Scientist: The target is a MafI family immunity protein from Planctomycetia: MQLADRIKHIGNQFVDRIDPQVISDAVEYADFSECKLAVEMLCDQLFEYDVPITSDEFLQFQQLAIETQADAERIETLHSLVRSSSP

The starting nanobody, numbered sequentially rather than by an antibody scheme, is: DVQLQESGGGSVQAGGSLTLSCTASGLISDNTVFGWYRQAPGKERELIATILSPSFINYKDSVQGRFIITRDNTGDNTKSTVTLQMNRLKPEDTAVYYCNTLDSDDNEPTWGQGTRVTVSS

Folding the sequences together gives this model.
């Protein structure tokens, strides 16, 4: 799967948790070869709107951040959204 | 600038357990994030677990609750041991397992040879 396609795929996982237009605007950067910016924008928007995410979804962001050279601090900050507590 | 050595692979029957180890040396700090990846035949390498600290651990859903990642830093900032305890193994866990760092500021990552895990039914 191409990097841009993976960014869109992960963004689409959140369209029922945040305004889909916010997701669409962020992932659109991947279509213009701005994959680093797309990943960073997704992280920033999820954090801004306090969107809960799973540990698996966070792991997908970690892998994307390495591949796109996205800012590591942005990804670390996103970890606060992970719903990893025991049931 | 990070050197990685995986070990602990082998063959087990389904339901069994294995412990993988990764010895990392070089430019390593308390802020270095480590991950375990695996690659099954004919598939892409996938990240399955990451660790920075006891409060920063993440797992892929397919291994959550069965695998336990831990990290032991020696008092020397140049070495770390990262461990993956794999429990209740399934045939679909069969793969070559790799460890690596996830810092975006690192040089291009270099993969080791990995350690092979085979789970028979």
């Amino acid at each position: 799967m191409q990097l841009a396609d993976r960014i869109k795929h992960i963004g689409n996982q959140f369209v029922d948790r945040i305004d889909p237009q916010v997701i669409s605007d962020a992932v659109e950067y991947a279509d213009f070869s701005e994959c680093k910016l797309a990943v960073e924008m997704l992280c920033d928007q999820l954090f801004e709107y306090d969107v809960p995410i799973t540990s698996d979804e966070f792991l997908q962001f970690q892998q994307l951040a390495i591949e796109t050279q996205a800012d590591a601090e942005r990804i670390e900050t996103l970890h606060s959204l992970v719903r990893s507590s025991s049931p | 600038d990070v050197q990685l050595q995986e070990s602990g692979g082998g063959s087990v029957q389904a339901g069994g357990s294995l412990t993988l180890s990764c010895t990392a040396s070089g430019l390593i700090s308390d802020n270095t994030v480590f991950g375990w990846y695996r690659q099954a035949p004919g598939k892409e390498r996938e990240l399955i677990a990451t660790i920075l600290s006891p409060s920063f651990i993440n797992y892929k859903d397919s291994v959550q609750g069965r695998f336990i990642i831990t990290r032991d830093n020696t008092g020397d900032n140049t070495k770390s041991t990262v461990t993956l305890q794999m429990n209740r193994l399934k045939p679909e866990d069969t793969a070559v397992y790799y460890c690596n760092t996830l810092d975006s500021d690192d040089n291009e990552p270099t993969w080791g040879q990995g350690t092979r895990v085979t789970v028979s039914s």

Colleague: Every structure and binding effect here is computed, not measured.

Scientist: Is the variant with Leu52Phe, Asn58Ile and Asp106Thr likely to gain or lose affinity?

Colleague: It is predicted to gain a great deal, and becomes the running best. In CDR2, Leu52 has no stable contact, whereas Phe52 lies against target Phe58, Gln62 and Glu76. Ile58 trades hydrogen bonds to target Ser55 and His79 for packing against Ser55, Phe58, Leu59 and Val82. Position 106 stays out of contact. Burying more nonpolar surface may help, but no substitution can take the credit alone.

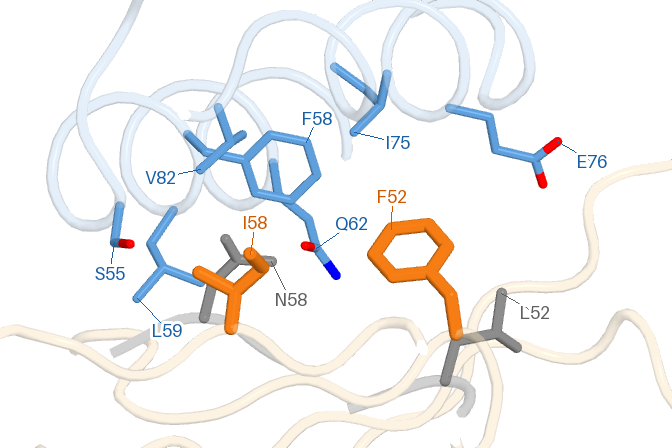
Asn58Ile and Leu52Phe, old side chains gray and new ones orange, with target residues including Phe58, Leu59 and Glu76 in blue. Here and below, any dashes link polar atoms that lie close in one sampled model; the text follows the consensus of the predictions, so the two can differ.

Scientist: Does Thr32Leu help, hurt or make no difference?

Colleague: It helps predicted binding and is carried forward. Neither side chain at this CDR1 position holds a contact with the target, so the contacts don't explain the gain.

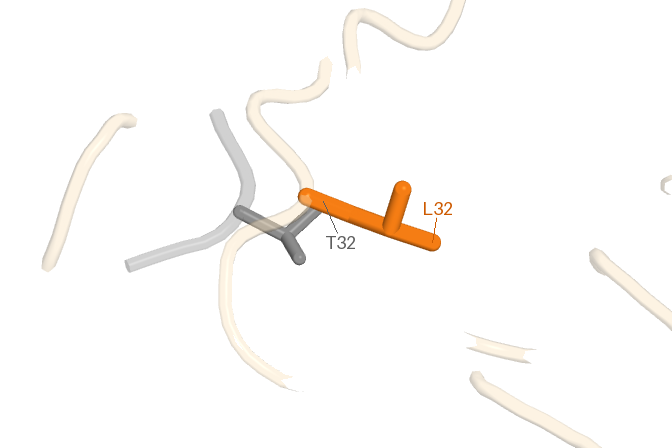
Thr32Leu, with no target residue near enough to draw.

Scientist: Could Tyr59Met boost binding?

Colleague: No, binding likely stays level, so Tyr59 remains. Tyrosine only grazes target Ser55, Asp56 and Leu59, and methionine is similarly peripheral.

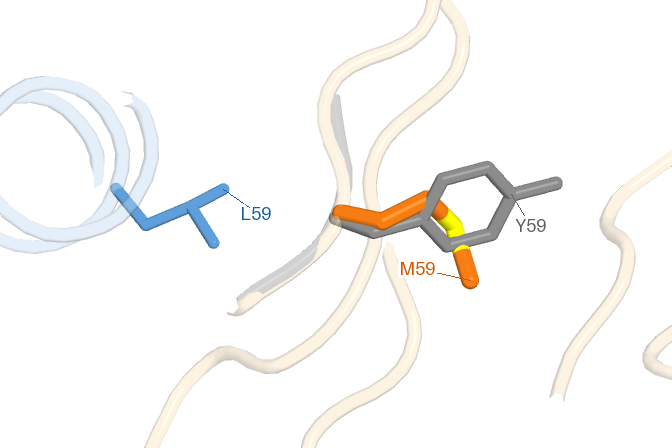
Tyr59Met beside target Leu59.

Scientist: Should affinity rise or fall with Val33Leu and Pro109Val?

Colleague: It is expected to rise, and both join the running best. In CDR1, Val33 only brushes target Gln62, while the longer leucine rests against Gln62 and Ile75. In CDR3, Val109 keeps proline's contact with target Ile66, and Asn107 gains a hydrogen bond to the backbone of target Ala70, though binder Phe52 loses some packing. Leucine's reach is a plausible cause, but it isn't tested alone.

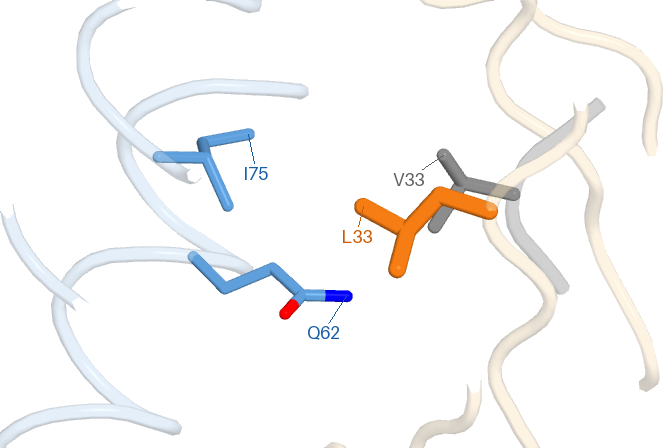
Val33Leu with target Gln62 and Ile75.

Scientist: How do you rate Thr50Tyr, Phe52Gly and Asn107Asp together?

Colleague: They hurt predicted binding and are dropped. Tyr50 keeps threonine's hydrogen bond to target Gln62 and adds one to Glu76, but Gly52 gives up the packing against Glu76. Asp107 loses the hydrogen bonds to the target backbone at Ala70 and Ala72, and puts a negative charge near target Asp71. Those costs may outweigh tyrosine's new contacts.

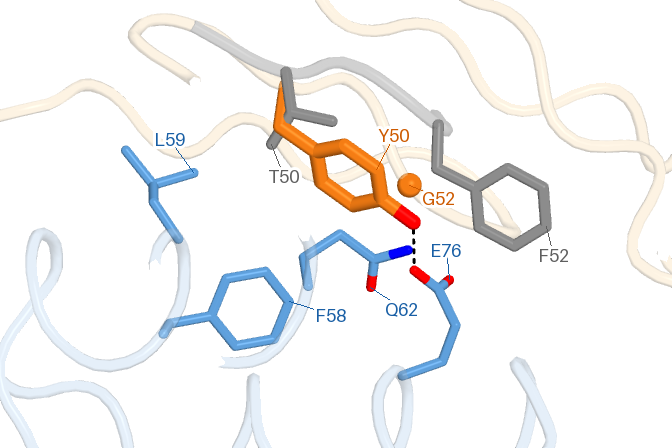
Thr50Tyr and Phe52Gly with target Phe58, Leu59, Gln62 and Glu76.

Scientist: Could Phe52Lys with Asn107Gln strengthen binding?

Colleague: No, it probably holds steady, and neither is kept. Lys52 still lies against target Glu76 and adds a salt bridge, while Gln107 keeps the backbone bond to target Ala72 but not Ala70. The changes may offset each other, or both may matter little.

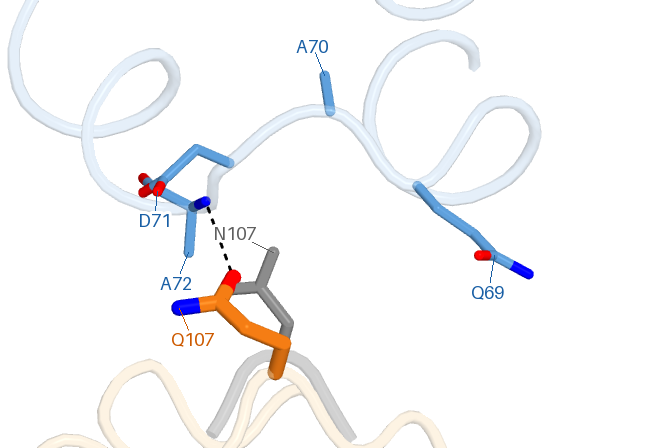
Asn107Gln beside target Gln69, Ala70, Asp71 and Ala72.

Scientist: Is affinity gained or lost with Leu102Ile, Ser104Thr and Val109Ile?

Colleague: Likely neither, so the running best stands. Ile102 adds target Ile66 to its contact with Ala72, Thr104 sits more snugly against target Ala72 and Glu76, and Ile109 stays on Ile66. Losses elsewhere, including binder Asn107's bond to target Ala70, may cancel the extra packing.

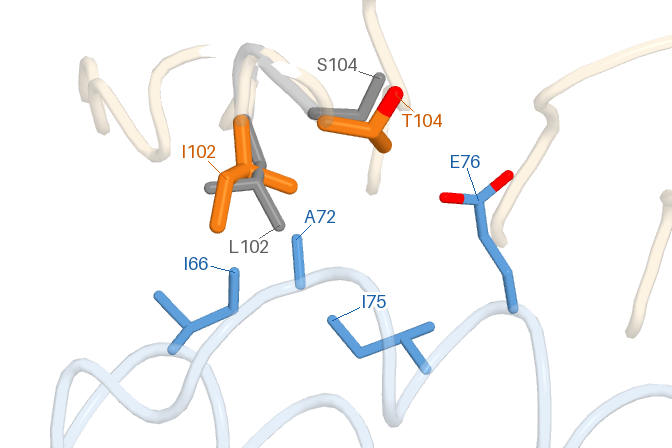
Leu102Ile and Ser104Thr with target Ile66, Ala72, Ile75 and Glu76.

Scientist: Is Ser55Gly in the binder helpful, harmful or neutral?

Colleague: Neutral by prediction, and it isn't adopted. Both residues merely skim target His79, so the hydroxyl seems to contribute little.

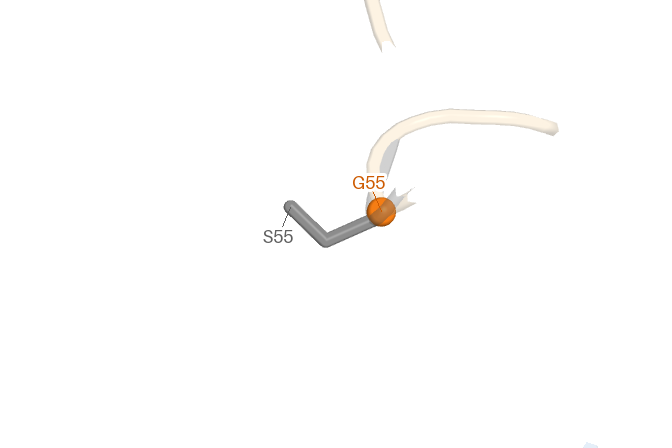
Binder Ser55Gly, with no target residue within drawing range.

Scientist: Might Ile58Val tighten binding?

Colleague: No, computed binding is about the same, and Ile58 stays. The shorter valine loses target His79 and Val82 but still covers Ser55, Phe58 and Leu59, which appears to be enough.

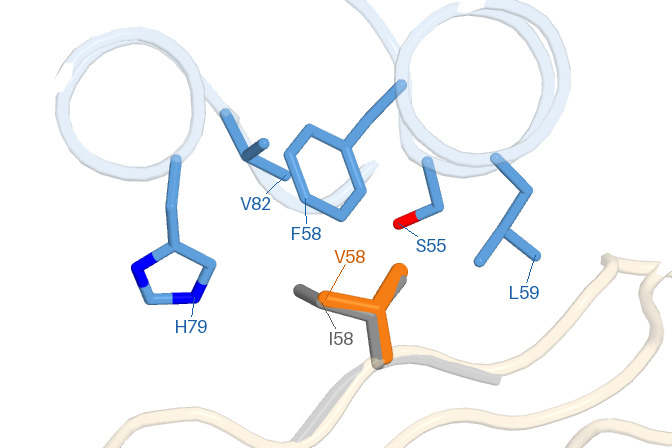
Ile58Val with target Ser55, Phe58, Leu59, His79 and Val82.

Scientist: Which way does affinity go with Phe56Tyr, Asn100Trp and Asn107Leu?

Colleague: It is predicted to fall sharply, and the variant is discarded. No reliable bound arrangement emerges, so the new contacts are unknown. In the running best, Phe56 lies against target Phe58, Glu76 and His79, and Asn100 hardly reaches target Ile66. Leucine cannot make Asn107's side-chain hydrogen bonds, and tryptophan may be too bulky, but the effects can't be separated.

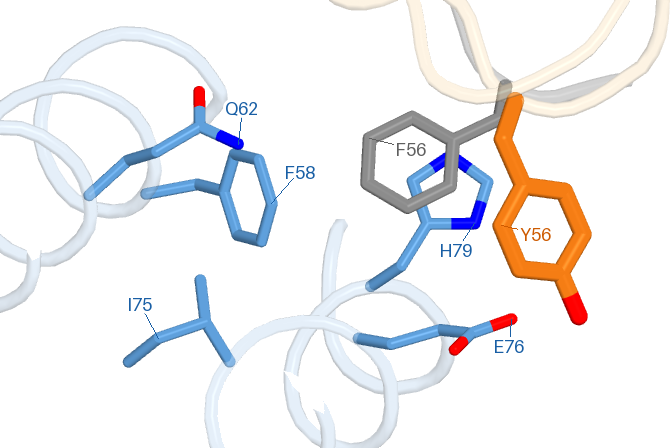
Phe56Tyr with target residues including Phe58, Glu76 and His79.

Scientist: What is your rating for Ser55Glu in the binder?

Colleague: Likely neutral, so serine stays. Glutamate, like serine, makes only glancing contact with target His79, suggesting a tolerant position at the rim.

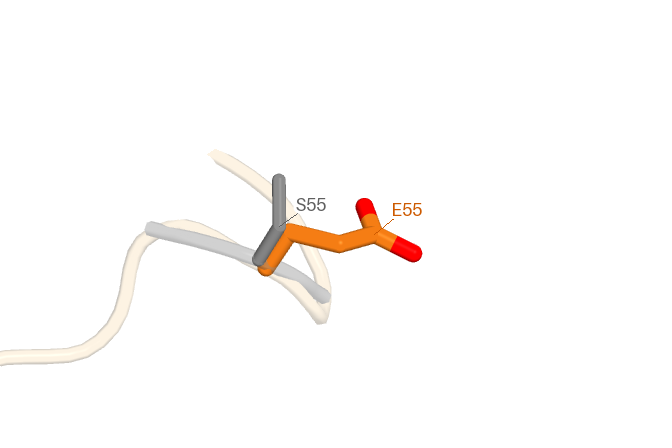
Binder Ser55Glu, with no target residue close enough to show.

Scientist: Could Phe52Asn improve binding?

Colleague: No, modelled binding stays level, and Phe52 is retained. Asparagine exchanges packing against target Glu76 for hydrogen bonds to Gln62 and His79, while binder Leu33 loses its packing. Polar contacts can apparently stand in for the ring.

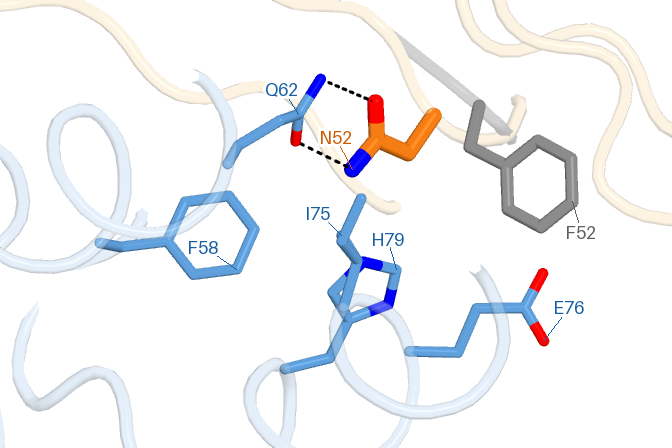
Phe52Asn with target residues including Gln62, Glu76 and His79.

Scientist: Does Phe52Asn combined with Leu102Phe and Asn107Ala gain or lose affinity?

Colleague: It likely loses affinity and is set aside. Asn52 again bonds to target Gln62 and His79, and Phe102 extends from target Ala72 to Ile66 and Ile75. Ala107, however, forfeits the bonds to the target backbone. Since Phe52Asn alone is neutral, suspicion falls on the CDR3 substitutions.

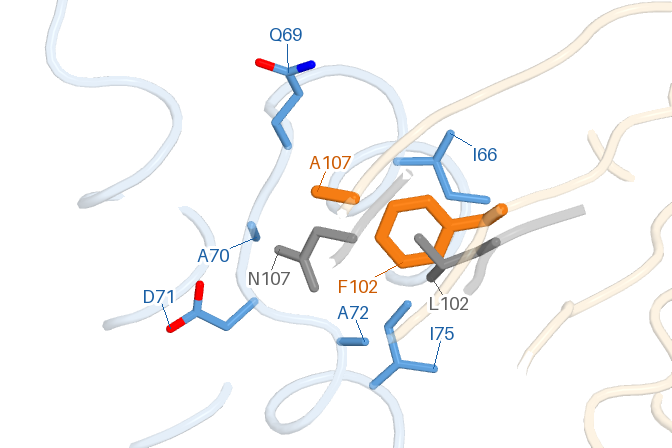
Leu102Phe and Asn107Ala with target residues including Ile66, Ala70, Ala72 and Ile75.

Scientist: Do Leu33Ser, Tyr59Lys and Asn100Trp help or hurt?

Colleague: They hurt predicted binding badly, and none is kept. Ser33 loses leucine's hold on target Gln62 and Ile75, while Lys59 remains peripheral. Trp100 presses against target Gln62 and Ile66, yet binder Phe56 loses target Phe58 and Glu76. Bulk at 100 may disturb the fit elsewhere.

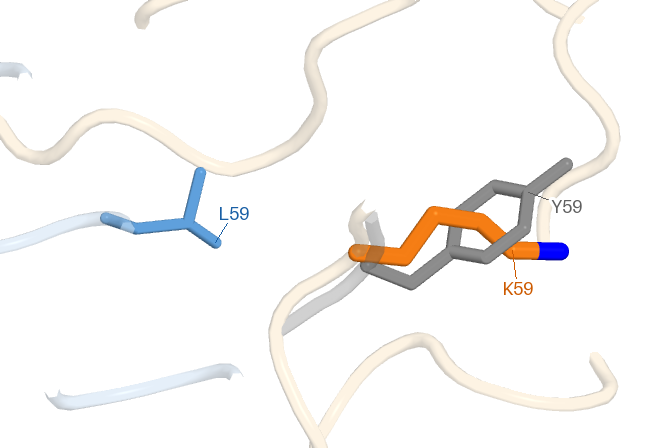
Tyr59Lys next to target Leu59.

Scientist: Could Phe56Val with Ile57Asn boost binding?

Colleague: No, the pair likely reduces it and is rejected. Where phenylalanine spans target Phe58, Glu76 and His79, valine scarcely reaches His79. Asn57 loses only a faint contact with that histidine, so the missing ring is the likelier cause.

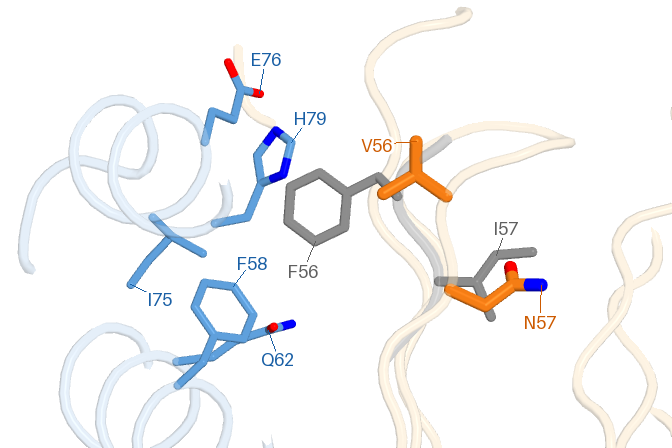
Phe56Val and Ile57Asn with target residues including Phe58, Glu76 and His79.

Scientist: Would you expect a gain or loss from Phe56Glu, Ile57Arg and Asn100Phe?

Colleague: A large loss of predicted affinity, so the running best is unchanged. Glu56 retains only target His79, Arg57 has no lasting contact, and binder Leu33 loses its packing, although Phe100 settles against target Ile66. Swapping the ring at 56 for an acid near target Glu76 may be costly, as may enlarging residue 100.

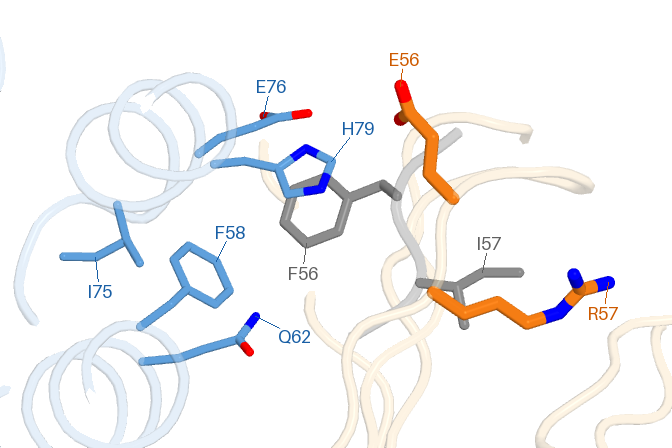
Phe56Glu and Ile57Arg with target residues including Phe58, Glu76 and His79.

Scientist: How would you rate Tyr59Asp with Leu102Phe?

Colleague: The pair is computed to hurt binding and is left behind. Asp59 stays marginal, though near target Asp56, a like charge. Phe102 adds target Ala65 and Ile66, but binder Leu33 loses target Ile75 and binder Asn107 loses its bond to Ala70. The larger ring may displace its neighbours.

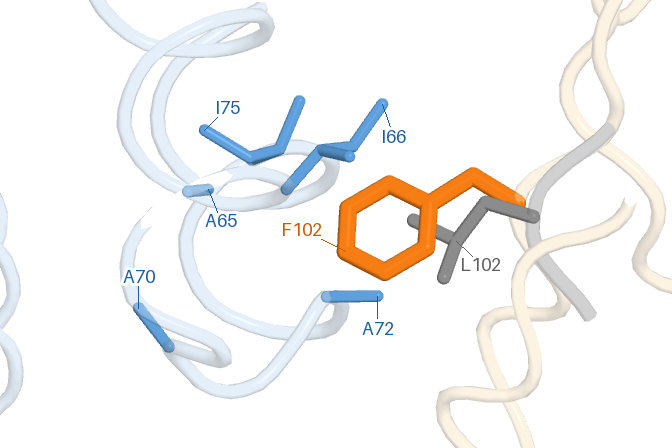
Leu102Phe with target Ala65, Ile66, Ala70, Ala72 and Ile75.

Scientist: Can Tyr59Phe strengthen binding?

Colleague: No, it probably stays level, and tyrosine is kept. With or without the hydroxyl, the ring only brushes target Ser55, Asp56 and Leu59.

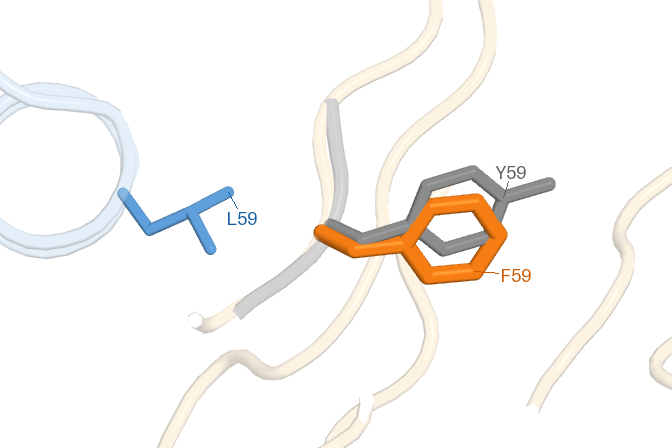
Tyr59Phe alongside target Leu59.

Scientist: Is Ile58Gln likely to gain or lose affinity?

Colleague: Neither; affinity probably holds, and Ile58 remains. Glutamine gives up target Leu59 but still lies against Phe58, His79 and Val82, and hydrogen-bonds to Ser55 and His79. This mixed patch seems to accept polar or nonpolar partners.

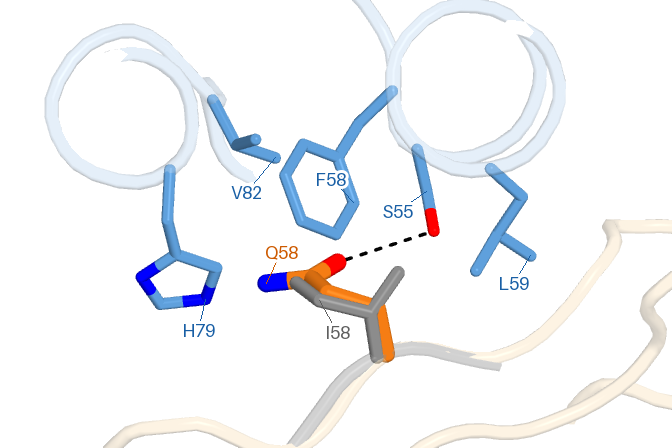
Ile58Gln with target Ser55, Phe58, Leu59, His79 and Val82.

Scientist: Which design is best overall?

Colleague: The one carrying Thr32Leu, Val33Leu, Leu52Phe, Asn58Ile, Asp106Thr and Pro109Val. It is predicted to bind far better than the start, with a confidently modelled interface: DVQLQESGGGSVQAGGSLTLSCTASGLISDNLLFGWYRQAPGKERELIATIFSPSFIIYKDSVQGRFIITRDNTGDNTKSTVTLQMNRLKPEDTAVYYCNTLDSDTNEVTWGQGTRVTVSS

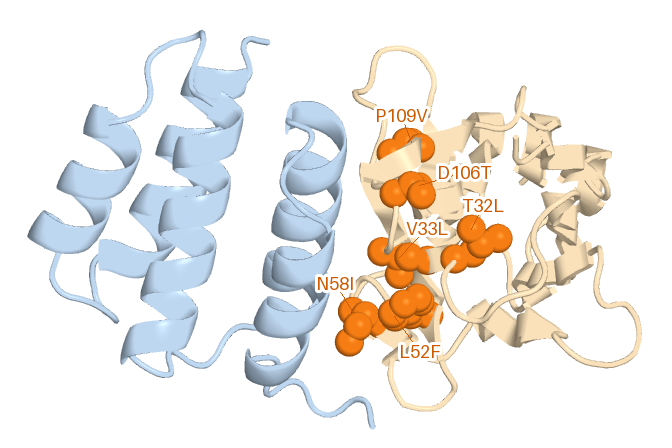
The final complex, target pale blue and binder pale orange, with side chains that differ from the start as orange spheres.

Scientist: What does this target want from a binder?

Colleague: The predictions favor nonpolar coverage of its helices. That means an aromatic Phe56 against target Phe58, Glu76 and His79, plus medium aliphatic side chains: Leu33 against target Gln62 and Ile75, Leu102 against Ala72, and Val109 against Ile66. Binder Thr50 hydrogen-bonds to target Gln62, and framework Tyr37, Arg45 and Leu47 engage target Gln63. At binder 107, they favor a neutral amide that can bond to the target backbone around Ala72.

There is latitude at binder 58, where isoleucine, valine and glutamine fare alike, and at 52, which accepts phenylalanine, asparagine and apparently lysine. Single substitutions at binder 55 and 59 change little.

The predictions argue against losing Phe56, placing aromatic bulk at binder 100 or 102, or bringing an acid near target Asp71, though each warning rests on combined substitutions. Added contacts seem to be worth little when they cost existing ones.